Substitutions in a minibinder against a Planktomarina DUF309 protein

A tryptophan on one of the target's helices marked the binding site, with a methionine beside it and a basic patch of lysines and arginines further along. The target was a DUF309 domain-containing protein from Planktomarina, possibly a single domain of it, and the minibinder had 94 residues. Every structure and effect on binding reported here came from computation, not experiment.

Target sequence: MSEEVRDVPEHAYVPGQTPRHAEGRFEYLTATVHQGMSSAQLTQSEAFRTGLVYLRRGYFWEAHELFEPVWMALQAGSDDRRLVQALIQLANAQLKLKMQRPKAAKRLCNMVRGLLATLTGTRVMGLELSQIRSQLEAVEGDVNDAL

Starting binder sequence: MREEVEAVRRETRRIREELAGDPNADLDRLEREARALAREARGYVRQLRGFLMKYDDEISDAVFNETERMIWLLRDAINRLYNVLYLIDERRRQ

The predicted pose of the binder on its target:
Amino acid sequence: MSEEVRDVPEHAYVPGQTPRHAEGRFEYLTATVHQGMSSAQLTQSEAFRTGLVYLRRGYFWEAHELFEPVWMALQAGSDDRRLVQALIQLANAQLKLKMQRPKAAKRLCNMVRGLLATLTGTRVMGLELSQIRSQLEAVEGDVNDAL
Amino acid sequence: MREEVEAVRRETRRIREELAGDPNADLDRLEREARALAREARGYVRQLRGFLMKYDDEISDAVFNETERMIWLLRDAINRLYNVLYLIDERRRQ
């Protein structure tokens, strides 16, 4: 459990199974991202850091909502932007598993794999790529078991 | 929806080029246009995400991939429009 995030949602939103969050519920986090922020500033933003906690804790729809403004502020064509897109699609794949839609989850996993294959080096935005690839592999296993 | 996405992309490029290429550009008009286009694009993203939320396990790979591509193209356009708004604010402060 991380002491870095104080606002854990009352529940994870899973369409068709749990209620939607109140409108604007996460705005205080997404508002920490502004146009003109550097990659280093975006890496340290509460939106990105909380998005990682939500992804780890099973708040997949919520992680997507937090990562989206980070993605939008990152430079087109950058490895950082490709990484954040991969994180969004990894969250989406896990959400689809919770919704009992393994076909959609498989397609999303394939997109994540393609994005990660374009990344070079060992670390992007403070994340070890080997750890992200291991997370994808685990999700792919769950997808294959559900098919 | 493909035509709507292409129109958003064309108009985004037009607004960006006008701001960059004309030191006397009408900043109030460009701001209004950028905000309206960003709202329109966000609406299309919501529609496409809703479509996937409802049908993604039922549609072909081709339709799924095209829908995903359109979402990401719209998000890129929204980013470029937000950059236009940022640049307009900067120009007004000078």
């Amino acid at each position: 459990m991380s002491e870095e995030v104080r606002d854990v949602p009352e529940h994870a939103y899973v369409p068709g199974q749990t209620p939607r969050h109140a409108e604007g519920r996460f705005e205080y986090l997404t508002a920490t991202v502004h146009q003109g922020m550097s990659s280093a500033q975006l890496t340290q933003s509460e939106a990105f850091r909380t998005g990682l906690v939500y992804l780890r804790r099973g708040y997949f729809w919520e992680a997507h909502e937090l990562f989206e403004p980070v993605w939008m502020a990152l430079q087109a064509g950058s490895d950082d932007r490709r990484l954040v897109q991969a994180l969004i699609q990894l969250a989406n794949a896990q959400l689809k598993l919770k919704m009992q839609r393994p076909k959609a989850a498989k397609r999303l996993c394939n997109m994540v794999r393609g994005l990660l294959a374009t990344l070079t080096g060992t670390r992007v935005m403070g994340l070890e790529l080997s750890q992200i690839r291991s997370q994808l592999e685990a999700v792919e296993g769950d997808v294959n078991d559900a098919l | 929806m493909r035509e709507e996405v292409e129109a958003v992309r064309r108009e985004t490029r037009r607004i960006r080029e006008e701001l960059a290429g004309d030191p006397n550009a009408d900043l109030d008009r460009l701001e209004r246009e950028a905000r309206a286009l960003a709202r329109e694009a966000r609406g299309y993203v919501r529609q496409l995400r809703g479509f996937l939320m409802k049908y993604d396990d039922e549609i072909s790979d081709a339709v799924f991939n095209e829908t995903e591509r359109m979402i990401w193209l719209l998000r890129d356009a929204i980013n470029r429009l937000y950059n236009v708004l940022y640049l307009i604010d900067e120009r007004r402060r000078q």

1. D56->K, in the binder's second helix, was predicted to be a major setback. The aspartate had formed salt bridges with target K96 and R101, so a lysine probably met repulsion there. The variant could not be placed reliably on the target, leaving its contacts unknown.

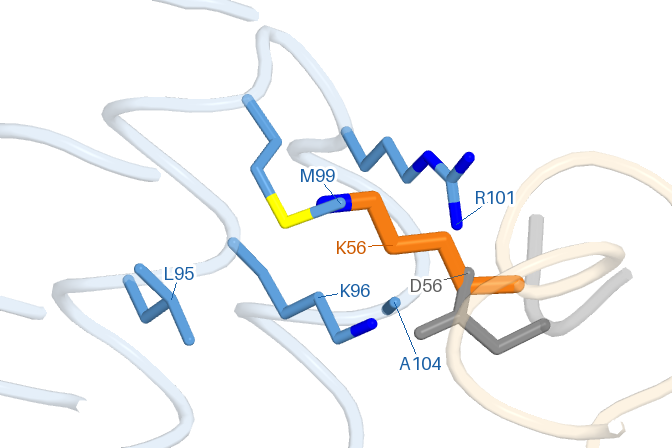
D56->K laid onto the earlier design's pose, with the old side chain gray, the new one orange, and target residues including K96, R101 and A104 blue. Each close-up shows one of several predicted models, with close polar atoms joined by dashes; the text counts only contacts that most of the models share.

2. With D56->W, the binder was expected to bind far less tightly. Tryptophan lay against target K96, M99, R101 and A104 but made neither salt bridge, and binder M53 lost its contacts with target P15 and R101. A new bridge from binder D57 to target R101 apparently could not compensate.

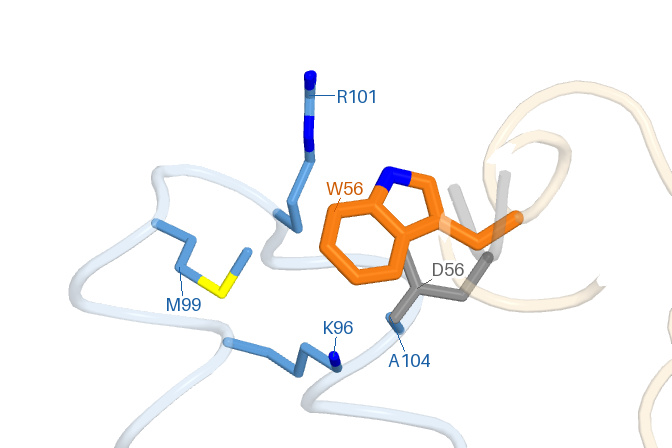
D56->W with target K96, M99, R101 and A104.

3. R75->L, applied to the third helix, yielded a tighter predicted binder and became the running best. Arginine had hydrogen-bonded to target H64 and paired with target E68, whereas leucine simply rested against target E68 and W71. Binder Y82 also reached target M72, while binder R49 lost its bridge to target E65. A compact hydrophobic side chain may have suited the surface around the tryptophan better than a long, charged one.

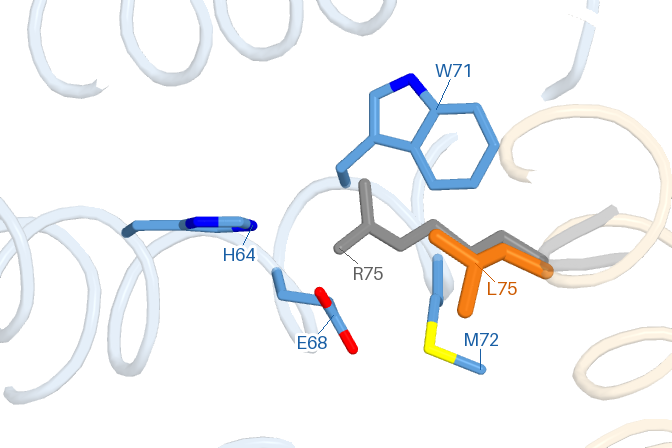
R75->L with target H64, E68, W71 and M72.

4. Once R49->L and N79->L were made, the modelled grip was far looser than the running best's. In the second helix, L49 gave up a salt bridge to target E68 and found no lasting replacement. In the third, L79 still touched target M72 but lost the hydrogen bonds to that residue's backbone and to target Q35. Either loss of polar contact could have contributed.

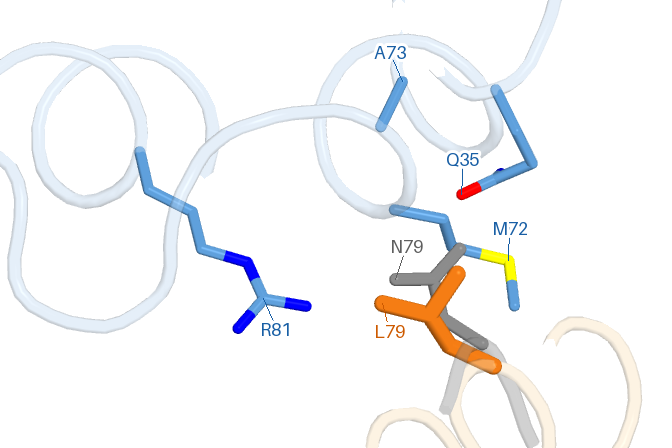
N79->L with target Q35, M72, A73 and R81.

5. Carrying D57->E and E90->R, the binder was predicted to bind more readily, and both substitutions were kept. Like the aspartate, binder E57 lay against target R101 and K103 and hydrogen-bonded to the backbone of target K103 and A104. Binder position 90 had no stable contact before or after. Binder N65 newly touched target M111, but the contacts did not clearly explain the gain.

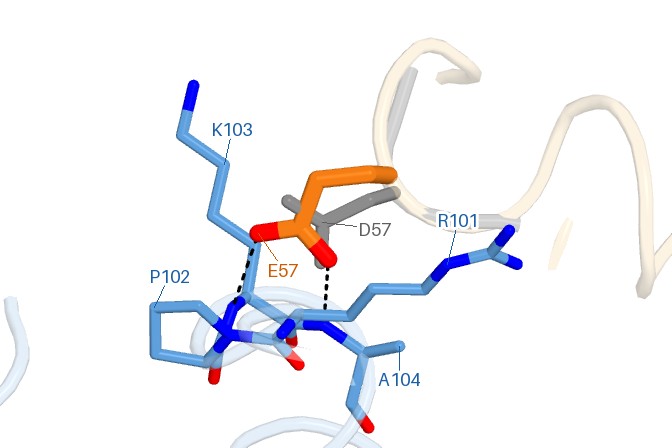
D57->E with target R101, P102, K103 and A104.

6. Relative to the running best, N83->Q seemed to leave predicted complex formation unaffected, and it was not kept. The longer amide, in the third helix, only grazed target Q35 where asparagine had made a hydrogen bond, suggesting that this bond mattered little.

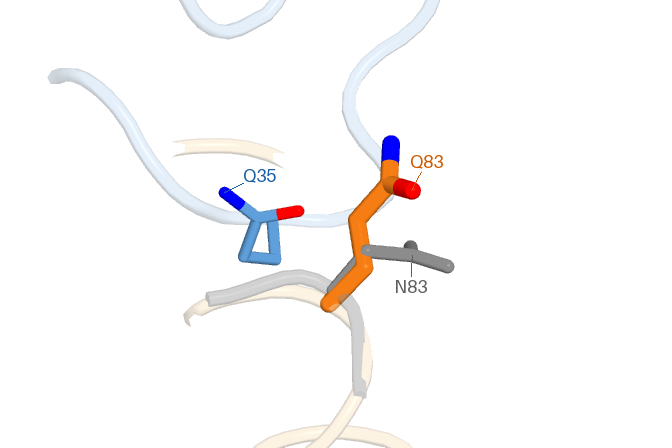
N83->Q with target Q35.

7. D56->Q with E68->I was likely a large setback. Binder Q56 hydrogen-bonded to target K96 but lacked the charge for either salt bridge. Binder I68, in the third helix, stayed against target M111 and lost the hydrogen bond to target Q89. The result fitted a need for negative charge at binder position 56, although the two effects were not separated.

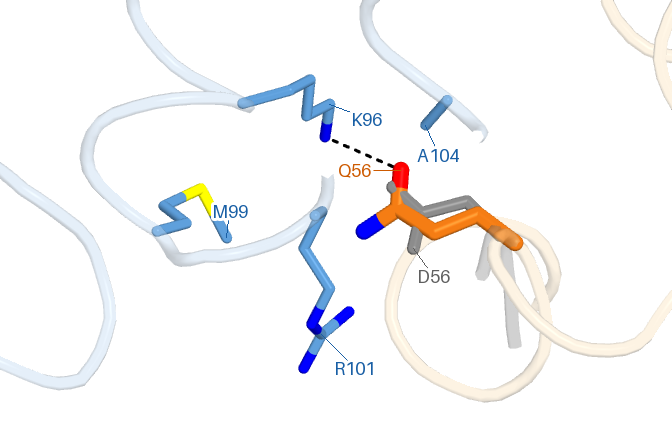
D56->Q with target K96, M99, R101 and A104.

8. With F64->W, the binder was expected to bind less tightly. The third-helix phenylalanine had nestled among target A104, R107, L108 and M111. Tryptophan lost the first of these, and binder N65 came away from target M111, so the larger ring probably fitted the space less well.

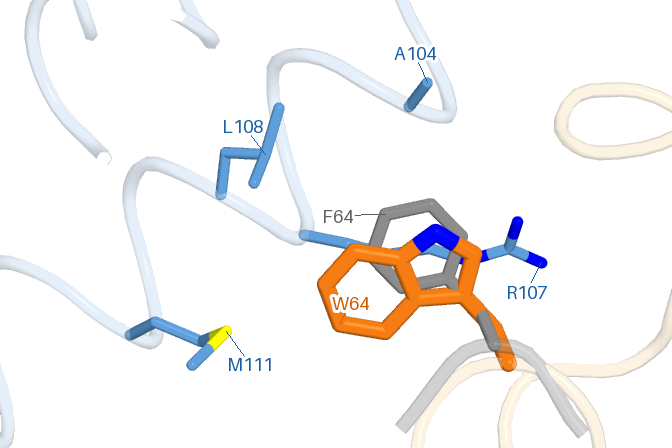
F64->W with target A104, R107, L108 and M111.

9. D76->R, applied to the third helix, yielded a looser binder in the model. Aspartate had formed a salt bridge with target R81, whereas arginine leaned on target W71. Binder N79 also switched a hydrogen bond from target Q35 to target R81. Replacing an attractive pair with two positive charges was a plausible cause.

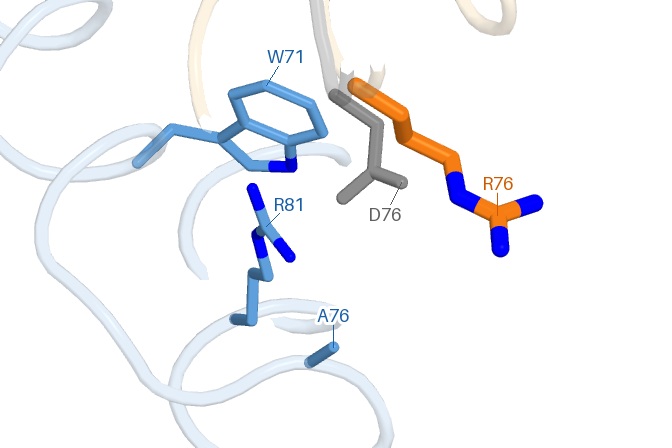
D76->R with target W71, A76 and R81.

10. Once L75->F and N83->D were made, the binder was predicted to grip more loosely than the running best. Binder F75 added contact with target M72, and binder D83 preserved the hydrogen bond to target Q35, although binder N79 lost its own bond to that residue. Crowding by the ring or a cost from the new charge was possible, but the contacts established neither.

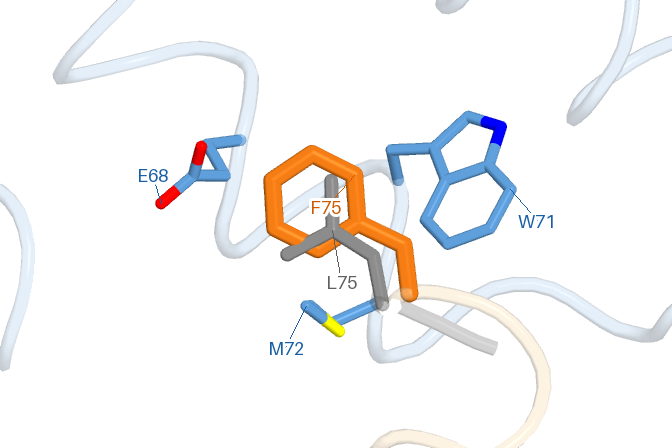
L75->F with target E68, W71 and M72.

11. Carrying F64->E, the binder was computed to bind less readily. Glutamate gained a salt bridge with target R107 but lost touch with target A104 and L108. Covering this nonpolar surface appeared to be worth more than another charge pair.

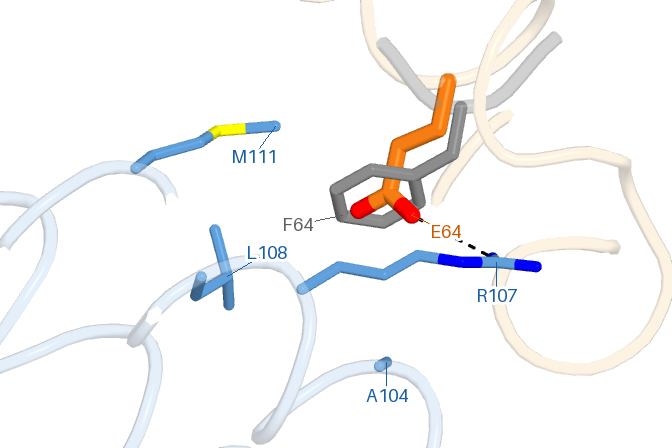
F64->E with target A104, R107, L108 and M111.

12. Relative to the running best, I78->V seemed to make little difference to predicted binding and was not carried forward. Both side chains reached target M72 from the third helix, so isoleucine's extra carbon was apparently dispensable.

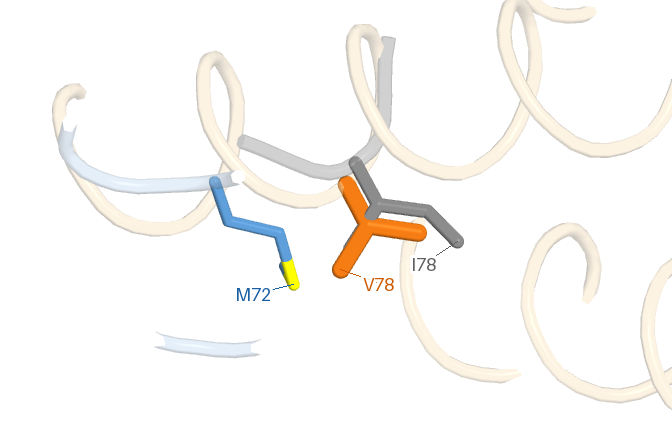
I78->V with target M72.

13. F64->T with W72->H was likely a severe setback. Binder T64 retained only target R107 among its partners. Binder W72, also in the third helix, had spanned target W71, Q85, I88 and Q89, but histidine reached only Q85, with which it formed a hydrogen bond. Binder E68 also lost its bond to target Q89. The combined loss of nonpolar packing probably mattered, though neither substitution was tested alone.

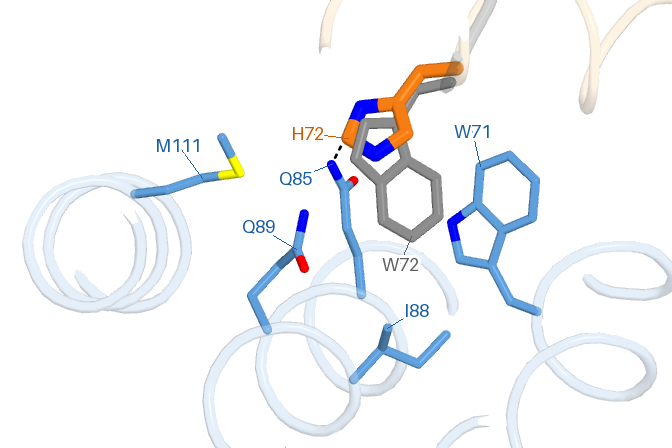
W72->H with target W71, Q85, I88 and Q89.

14. With N79->S, the binder was expected to bind more tightly, and it became the running best. Serine kept the hydrogen bond to the backbone of target M72 and bonded to target R81 in place of Q35. Binder L75 traded contact with target E68 for M72, binder Y86 reached target G36, and binder N83 let go of target Q35. A smaller polar side chain may have let the helix settle more comfortably.

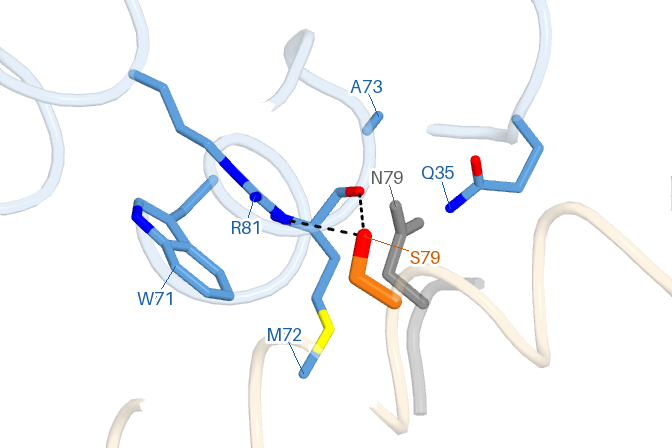
N79->S with target Q35, W71, M72 and R81.

15. R42->M and R49->E, applied to the second helix, yielded a binder predicted to be about equivalent to the running best, which stayed in place. Both arginines had formed salt bridges with target E68, and binder R49 had also hydrogen-bonded to target H64. Neither replacement held a stable contact, suggesting that these interactions added little overall.

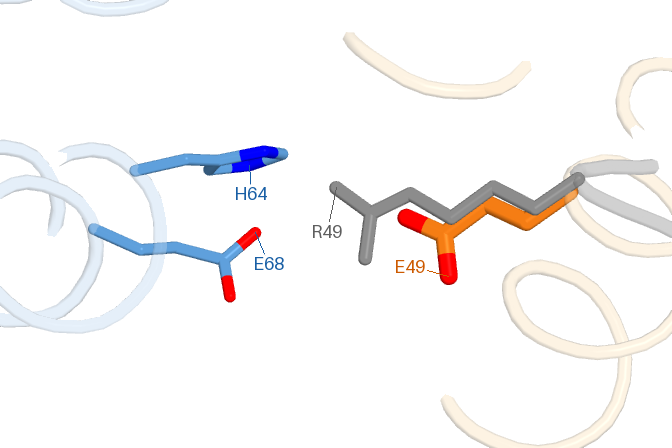
R49->E with target H64 and E68.

16. Once R42->W and E57->W were made, the modelled grip was about as tight as the running best's, and neither was kept. Binder W42 exchanged a salt bridge for packing against target E68 and M72. Binder W57 lost the hydrogen bonds to the target's backbone and only brushed target R101 and K103. A gain may have offset a loss, or both changes may have mattered little.

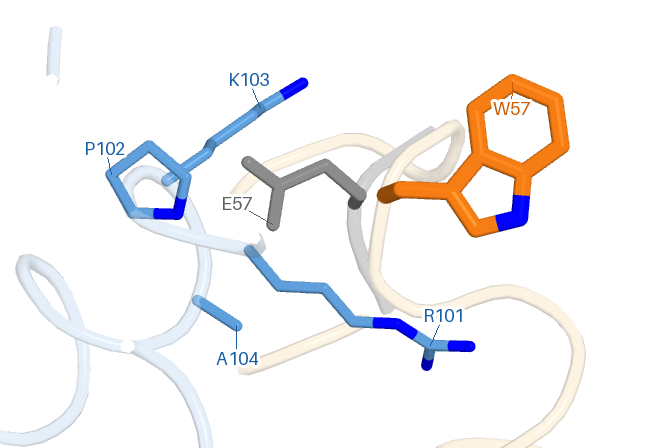
E57->W with target R101, P102, K103 and A104.

The best design overall came from trial 14 and carried D57->E, R75->L, N79->S and E90->R. Its interface was modelled with confidence, and its predicted binding ranked far above that of the starting binder.

Final binder sequence: MREEVEAVRRETRRIREELAGDPNADLDRLEREARALAREARGYVRQLRGFLMKYDEEISDAVFNETERMIWLLLDAISRLYNVLYLIDRRRRQ

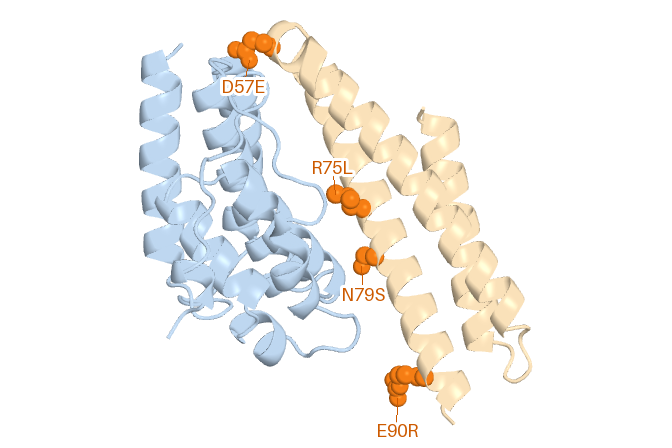
The whole final complex, with the target pale blue, the binder pale orange and the side chains that differ from the start as orange spheres.

The predictions favored a binder with acidic side chains facing the target's positive charges: above all D56, against target K96 and R101, and also D76, against target R81. Between them they favored nonpolar packing, with binder F64 on target A104, L108 and M111, binder L75 on target W71 and M72, and probably binder W72, which was changed only in a pair. At binder position 79 they preferred a small polar residue that could still hydrogen-bond to the backbone of target M72. Binder positions 78 and 83 tolerated conservative changes, and positions 42, 49 and 57 appeared permissive in some pairings. The predictions argued against removing the negative charge at binder position 56, reversing it at 76, or replacing the phenylalanine at 64 with a bulkier or polar side chain.